Fitting a nanobody to a CENP-V/GFA domain-containing protein

How does a binder grip a surface where greasy side chains lie among charged ones? This site on a CENP-V/GFA domain-containing protein, built largely from strands, mixes leucines and phenylalanines with lysines, arginines and acids. A nanobody must cover the former without stranding the latter away from water. All structures and binding outcomes here are computed, not measured.

Target: MDSQPLVLHRGSCHCKAVRFEFDAPSDLKRTDCNCSICTMKGNRHTIVAKSRFRLLQGEDMLTLYTFNTHEAKHLFCKICGVQSFYHPRSNPDSFAVTVGCVDPATITSVTTEAFDGQNWEASIQTSVIGTWGHE

Starting nanobody: QVQLVETGGGLVQPGGSLRLSCAASGFTFSKKSIGWARQVPGKGLEWVSYIYIFGISAYQDSVKGRFTISRDNAKSTVYLQMNSLKPEDTAVYYCATHTYDEYTEELEYSWGQGTQVTVSS

Modelled complex:
Amino acid sequence: MDSQPLVLHRGSCHCKAVRFEFDAPSDLKRTDCNCSICTMKGNRHTIVAKSRFRLLQGEDMLTLYTFNTHEAKHLFCKICGVQSFYHPRSNPDSFAVTVGCVDPATITSVTTEAFDGQNWEASIQTSVIGTWGHE
Amino acid sequence: QVQLVETGGGLVQPGGSLRLSCAASGFTFSKKSIGWARQVPGKGLEWVSYIYIFGISAYQDSVKGRFTISRDNAKSTVYLQMNSLKPEDTAVYYCATHTYDEYTEELEYSWGQGTQVTVSS
């Protein structure tokens, strides 16, 4: 009932060496994470289930960066440096697709949702505790 | 010429395990994603699992936690370890890889011949 029809989106890095496609609604939800690496990259991304994502070409043109627990896998085009998608820790069954790397012809709207990645545990507790305050 | 040869199918009881193998040749194996799809009787072809060269794997929801995809680049082989098998996993399993045709803007898949997996009491 809540789901929009899915449409085919296509995206790439800037030099087009890396190309991909995915199925998602034409109204995209953008997550603006404020964790240190997301802040440094300037990424604004939409979450796409791996089952709906297809890497078309340029897999061997990607440089991999991992750190700490090595769960998040950050991927950058080795030619132009753009990260058009990556594998986030927060959504292990998904890719995070950089919205600016998606062909805008298939996008009707982008709704921005902020997530406090530096205070993830506090953000979760606040939402739960808020509901318990009247019960 | 791309060649993909699946082995390891068979008859197994519910709750059992099988390991599928796919031997690949005719392309640079270490530079391509590769995966498994299955043809379930009475349904269409569906993707099961996929493995990228940078250590990321993807699974359809119905097999997560039960199936594990892996690859051995030295042997140009991809594996599918299937545990806790259920009757609904009965299918012909195909190994597949793809090439993107920039001119047609479509994926062109190369498939193996398939191996039958039957899960039955």
């Amino acid at each position: 009932m809540d789901s929009q029809p899915l449409v085919l989106h296509r995206g790439s890095c800037h030099c087009k060496a890396v190309r991909f496609e995915f199925d998602a609604p034409s109204d995209l939800k953008r997550t603006d994470c404020n964790c240190s690496i997301c802040t440094m990259k300037g990424n604004r991304h939409t979450i796409v289930a791996k089952s709906r994502f297809r890497l078309l070409q340029g897999e061997d043109m990607l440089t991999l960066y991992t750190f700490n627990t090595h769960e998040a896998k950050h991927l950058f085009c080795k030619i132009c440096g753009v990260q058009s998608f990556y594998h986030p820790r927060s959504n292990p069954d998904s890719f995070a697709v950089t919205v600016g790397c998606v062909d805008p012809a298939t996008i009707t709207s982008v709704t921005t949702e902020a997530f406090d990645g530096q205070n993830w545990e506090a953000s979760i507790q606040t939402s739960v505790i808020g509901t318990w305050g009247h019960e | 010429q791309v060649q993909l040869v699946e082995t390891g199918g068979g008859l197994v009881q519910p709750g059992g395990s099988l390991r599928l193998s796919c031997a690949a040749s005719g392309f640079t194996f270490s530079k391509k994603s590769i995966g498994w799809a299955r043809q379930v009787p009475g349904k269409g072809l569906e993707w099961v699992s996929y493995i990228y060269i940078f250590g990321i794997s993807a699974y359809q929801d119905s097999v997560k936690g039960r199936f594990t995809i892996s690859r051995d680049n030295a042997k140009s082989t991809v594996y599918l370890q299937m545990n806790s098998l259920k009757p609904e996993d009965t299918a012909v399993y195909y190994c597949a890889t793809h090439t993107y045709d920039e001119y047609t803007e479509e994926l062109e898949y190369s498939w193996g011949q398939g191996t039958q997996v039957t899960v039955s009491s």

Numbering runs sequentially along each chain rather than by an antibody scheme. Every swap is in the nanobody, and the starting design is our first current lead.

Problem. Does the Ala58 to Tyr variant retain less affinity than the current lead?

Solution. No, predicted affinity is about the same, so the lead stays. In CDR2, alanine rests against target Lys50. Tyrosine also reaches target Ser51, with no evident benefit.

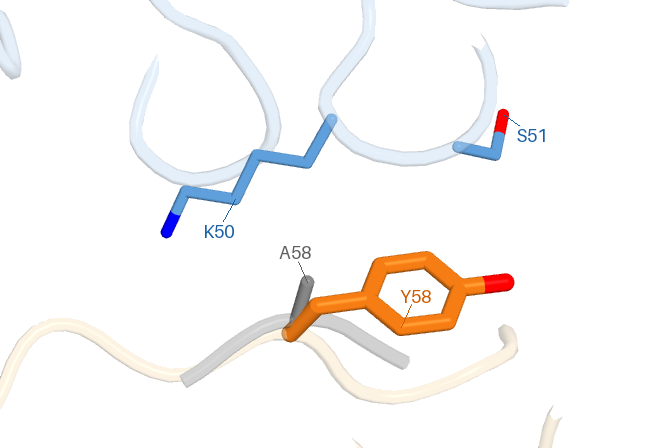
Ala58 to Tyr beside target Lys50 and Ser51, with the old side chain gray, the new one orange and target residues blue. Each close-up shows one of several predicted models, with close polar atoms joined by dashes; the text counts only contacts that most of the models share.

Problem. Does Lys31 to His with Ala58 to Tyr improve binding?

Solution. Yes, predicted binding improves, and both swaps enter the current lead. Tyr58 again meets target Lys50 and Ser51, while His31 in CDR1 lies against target Asp60, as lysine did. Since Tyr58 alone makes little difference, histidine probably supplies the gain, alone or in partnership, though the contacts do not show why.

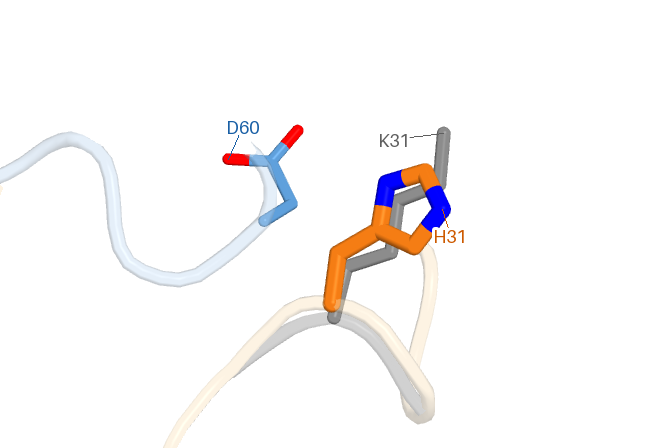
Lys31 to His beside target Asp60.

Problem. Do Gly55 to Ile, Ile56 to Phe and Tyr100 to Leu bring stronger binding?

Solution. No, predicted binding weakens sharply, leaving no reliable placement. In the lead, Gly55 grazes target Lys73, Ile56 nestles against target Lys73, His87 and Phe95, and Tyr100 in CDR3 covers target Leu56 and Gln57. Added bulk may crowd CDR2, but no single swap can be blamed.

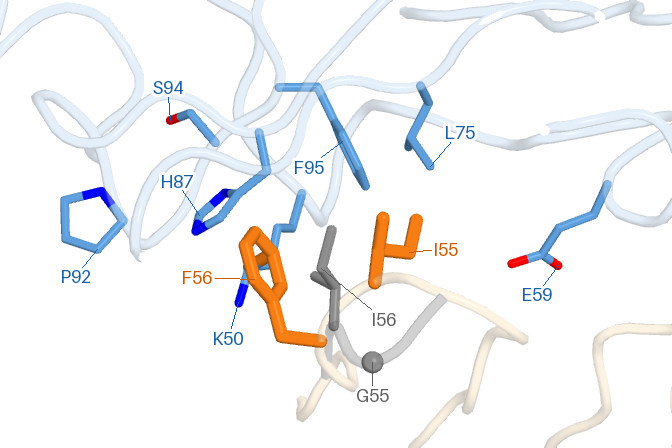
Ile56 to Phe and Gly55 to Ile near target Leu75, His87 and Phe95.

Problem. Would we regret ordering Gly55 to Gln, Tyr58 to Glu and His98 to Ser?

Solution. Probably; modelled binding is far worse and the bound arrangement uncertain. The lead's His98, in CDR3, hydrogen-bonds to the backbone of target Leu55, which serine may be too short to reach. Losing glycine's flexibility, or the ring against target Lys50, could also matter.

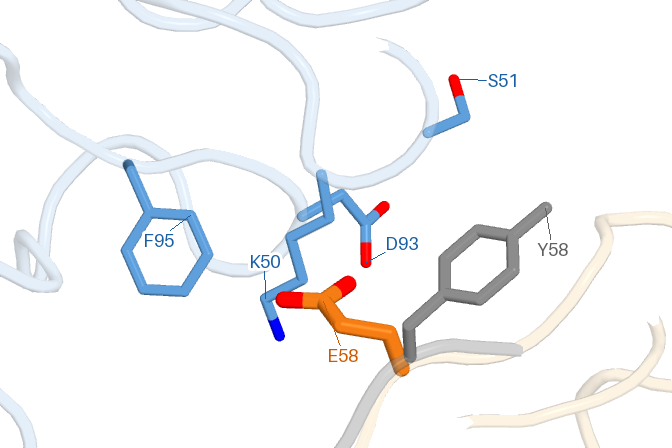
Tyr58 to Glu, overlaid on the earlier pose, near target Lys50, Ser51 and Asp93.

Problem. Is the variant with Tyr52 to Phe, Tyr58 to Ser and His98 to Ser an upgrade?

Solution. No, it is a large predicted downgrade, without a dependable complex. The lead's Tyr52, in CDR2, touches target Leu55, Glu59 and Phe95. Phenylalanine keeps the ring but drops the hydroxyl. This variant and the previous one both give up His98 and Tyr58, which makes those losses suspects.

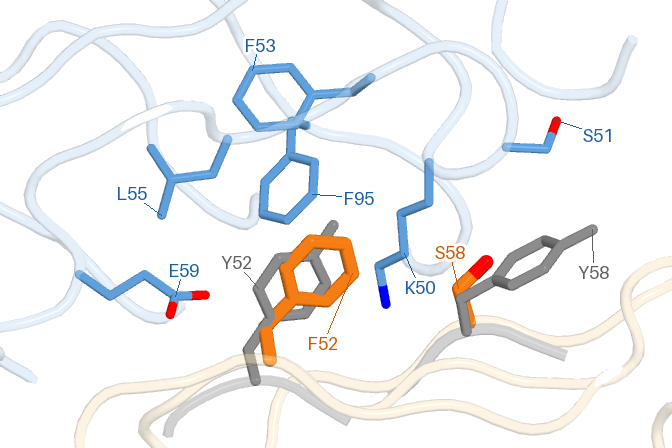
Tyr52 to Phe and Tyr58 to Ser near target Lys50, Leu55, Glu59 and Phe95.

Problem. Does the Ser33 to Asn variant retain less affinity?

Solution. Yes, far less is predicted, and its placement is unresolved. Ser33 in CDR1 hydrogen-bonds to target Glu59 through both backbone and side chain. Asparagine can also form hydrogen bonds, so its larger size is the likely trouble.

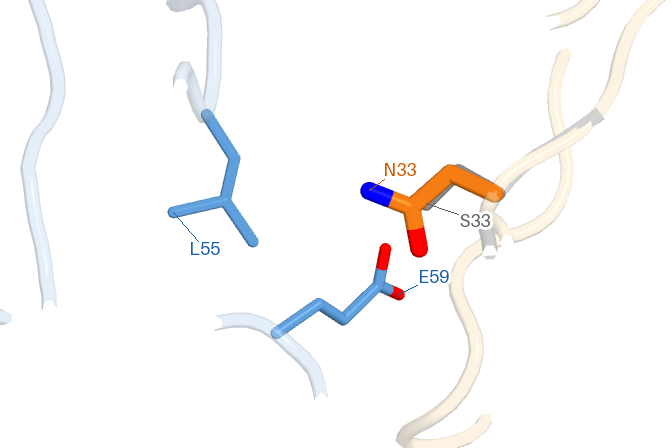
Ser33 to Asn, overlaid on the earlier pose, near target Leu55 and Glu59.

Problem. Do Ile56 to Trp, Tyr58 to Asn and Glu102 to Gln represent an improvement?

Solution. No, computed binding regresses severely, with no trustworthy geometry. Tryptophan may overfill the space beside target His87 and Phe95. The variant also removes the ring at target Lys50 and alters the CDR3 residue that hydrogen-bonds to target Gln57, so the causes are entangled.

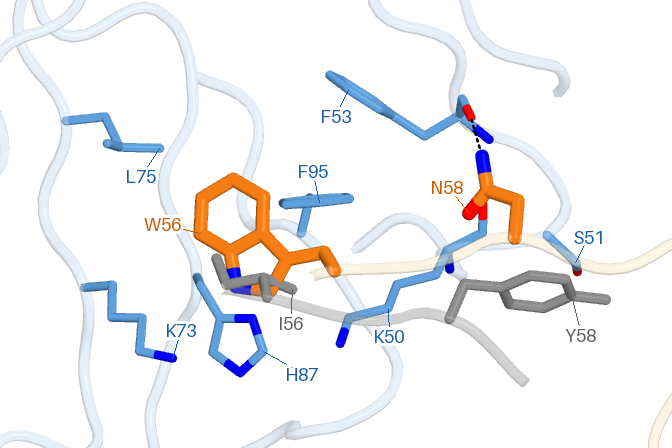
Ile56 to Trp and Tyr58 to Asn near target Lys50, Lys73, His87 and Phe95.

Problem. Do Ile56 to Asn and Leu107 to Phe strengthen binding?

Solution. No, expected binding is much weaker, and the nanobody cannot be placed with confidence. A polar amide probably suits the patch around target Phe95 poorly. In CDR3, a rigid ring may also fit less well where Leu107 meets target Arg54 and Leu56.

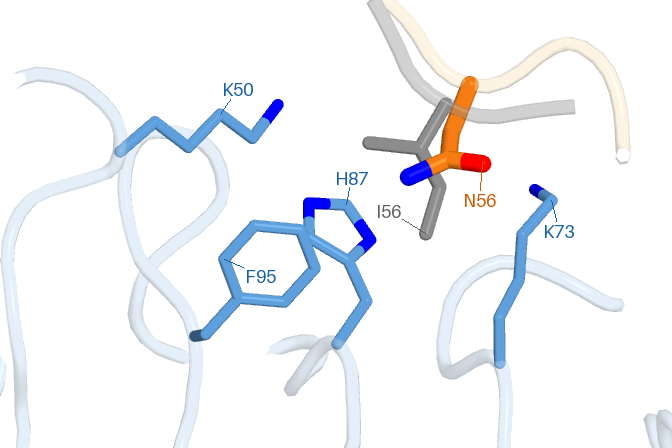
Ile56 to Asn, overlaid on the earlier pose, near target Lys73, His87 and Phe95.

Problem. Would we regret ordering Tyr52 to Trp, Phe54 to His and Tyr58 to Ser?

Solution. Probably; predicted binding is far worse. Trp52 adds contact with target Phe53, Leu75 and Phe85. His54 gains target Leu64 and a hydrogen bond to the backbone of target Leu62, but loses phenylalanine's contact with target Leu55 and Phe95. Ser58 lets go of target Ser51. Perhaps burying a polar ring among leucines costs more than the new contacts repay.

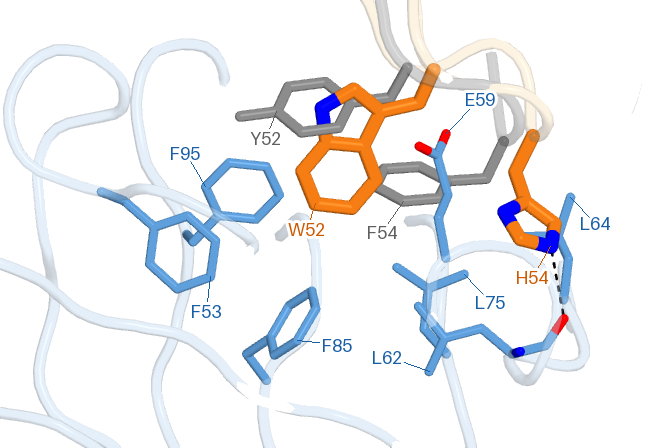
Phe54 to His and Tyr52 to Trp near target Leu62, Leu75, Phe85 and Phe95.

Problem. Is Ile56 to Trp alone an upgrade?

Solution. No, it is a steep predicted downgrade with no convincing fit. This swap is thus damaging by itself, suggesting that the niche formed by target Lys73, His87 and Phe95 cannot take so large a ring.

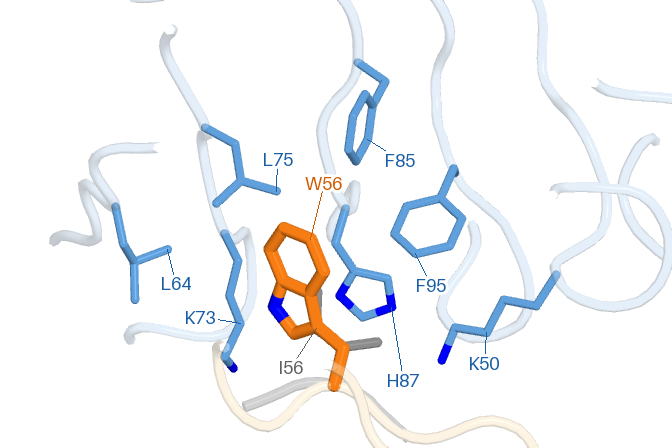
Ile56 to Trp, overlaid on the earlier pose, near target Lys73, His87 and Phe95.

Problem. Does the variant with Ser33 to Thr, Ser57 to Thr and Tyr100 to Trp retain less affinity?

Solution. Yes, predicted affinity falls. Each new residue keeps the old contacts: Thr33 with target Glu59, Thr57 with target Lys50, and Trp100 with target Leu56 and Gln57. Elsewhere, Phe54 gains target Leu64 and a backbone hydrogen bond to target Lys73, while Tyr52 loses target Leu55 and Glu59, and Ile53 loses target Asp60. The extra bulk may nudge CDR2 out of position.

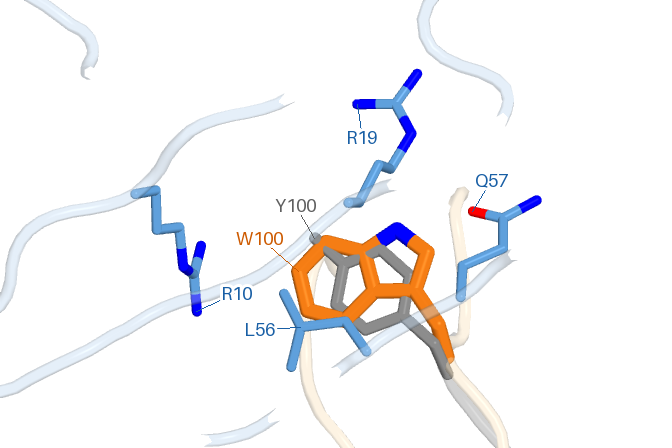
Tyr100 to Trp near target Leu56 and Gln57.

Problem. Do Tyr52 to Leu, Gly55 to Ile and Ile56 to Leu improve binding?

Solution. No, modelled binding drops greatly, and the interface is undefined. All the new residues are hydrophobic, so the surface around target Phe95 seems to require a particular CDR2 shape as well as greasiness.

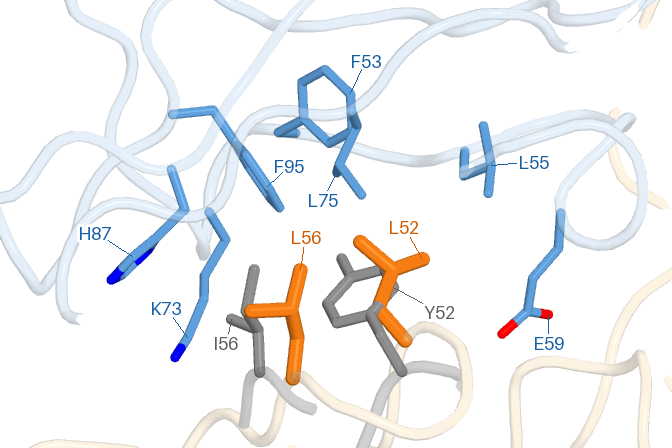
Ile56 to Leu and Tyr52 to Leu near target Leu55, His87 and Phe95.

Problem. Does Ser33 to Gly bring stronger binding?

Solution. Yes, stronger binding is predicted, and Gly33 joins the current lead. Its backbone still bonds to target Glu59, although the side-chain bond disappears and binder Phe54 leaves target Phe95. Together with the asparagine and threonine variants, this suggests that room beside the glutamate matters more than a hydroxyl.

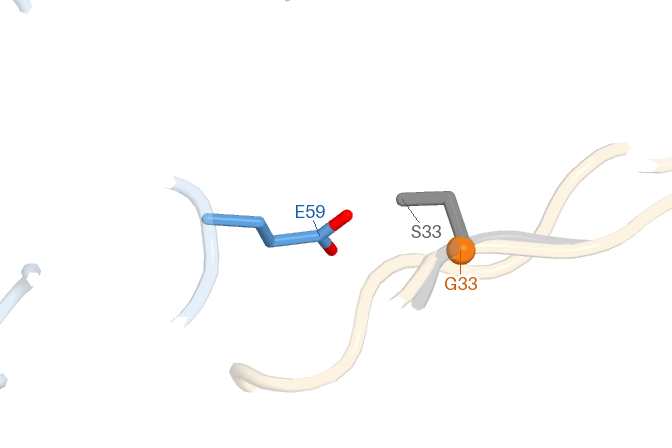
Ser33 to Gly beside target Glu59.

Problem. Would we regret ordering Ile56 to Thr, Glu105 to Asp and Leu107 to Asn?

Solution. Probably; computed binding is much poorer, with no settled orientation. Polar groups replace hydrophobic ones facing target Phe95 and Leu56, which may weaken the packing. Aspartate also shortens the CDR3 side chain that forms a salt bridge with target Arg10.

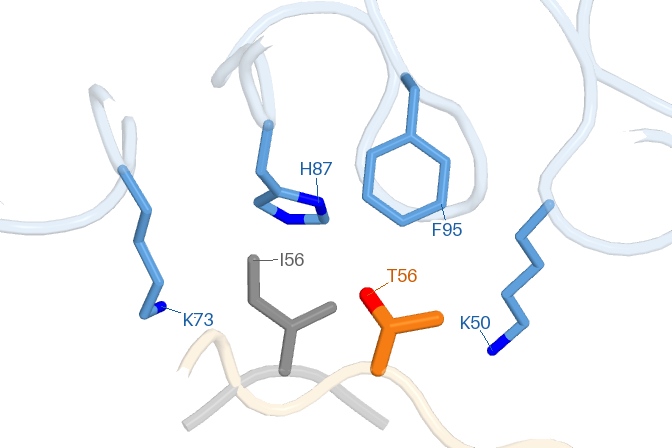
Ile56 to Thr near target Lys73, His87 and Phe95.

Problem. Is His31 to Asn with Leu107 to Phe an upgrade?

Solution. No, it is a major predicted downgrade, and its contacts cannot be read reliably. The lead's His31 now both touches and hydrogen-bonds to target Asp60, which asparagine may not reproduce. Phe107 again accompanies a loss, hinting at crowding by target Arg54 and Leu56 without proving it.

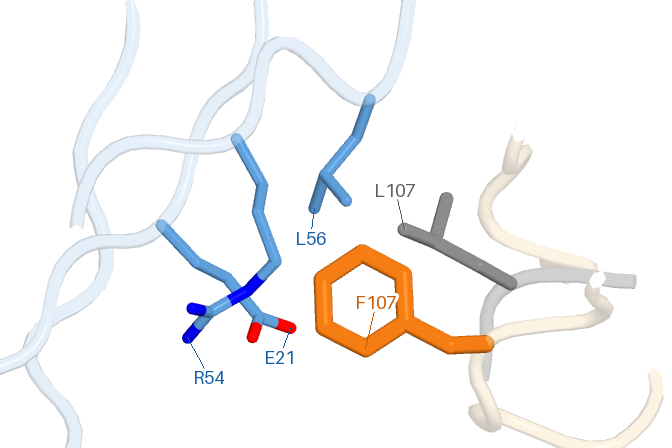
Leu107 to Phe near target Glu21, Arg54 and Leu56.

Problem. Does the variant with Ser57 to Thr, Asp101 to Asn and Glu105 to Arg retain less affinity?

Solution. No, it is predicted to hold more, and becomes the current lead. Thr57 keeps the backbone hydrogen bond to target Lys50, and binder position 101 has no lasting contact before or after. Arg105 keeps the backbone bond to target Arg10 but trades the salt bridge for packing against a like charge, while Glu102 loses its bond to target Gln57. Arginines can stack, but these contacts do not clearly explain the gain, and no swap earns sole credit.

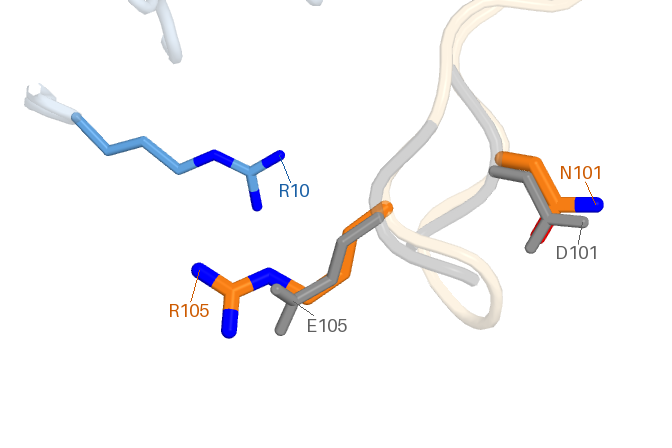
Glu105 to Arg and Asp101 to Asn, shown with target Arg10.

The best design overall carries His31, Gly33, Thr57, Tyr58, Asn101 and Arg105. It is predicted to bind far better than the start, through a confidently modelled interface.

Final nanobody: QVQLVETGGGLVQPGGSLRLSCAASGFTFSHKGIGWARQVPGKGLEWVSYIYIFGITYYQDSVKGRFTISRDNAKSTVYLQMNSLKPEDTAVYYCATHTYNEYTRELEYSWGQGTQVTVSS

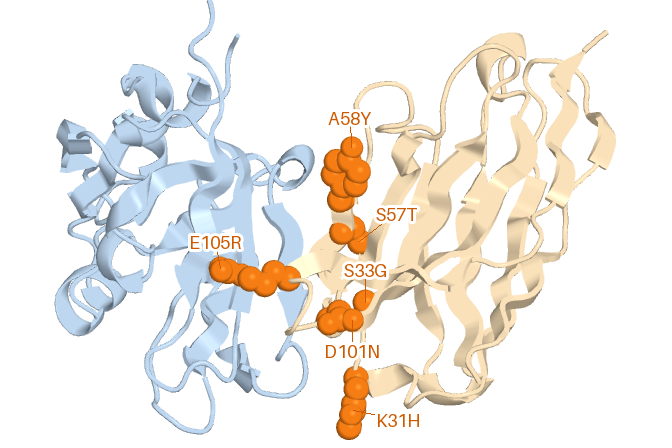
The final complex, with the target pale blue, the nanobody pale orange and side chains that differ from the start as orange spheres.

What, then, does this target want? The predictions favor a hydrophobic CDR2 core: aromatic Tyr52 and Phe54 over the target's leucines, and compact Ile56 against target His87 and Phe95. In CDR1 they favor histidine at 31 beside target Asp60, and glycine at 33, whose backbone joins that of Ile53 in holding target Glu59.

The favored design also keeps His98 bonded to the backbone of target Leu55, and Tyr100 and Leu107 against target Leu56, though none is tested alone. Salt bridges link binder Lys64 to target Asp93 and binder Glu102 to target Arg19. Binder position 58 accepts alanine or tyrosine, and 105 need not be acidic.

The predictions argue most directly against asparagine at 33 and tryptophan at 56. More tentatively, they discourage polar residues at 54 or 56 and replacing Gly55, His98 or Leu107.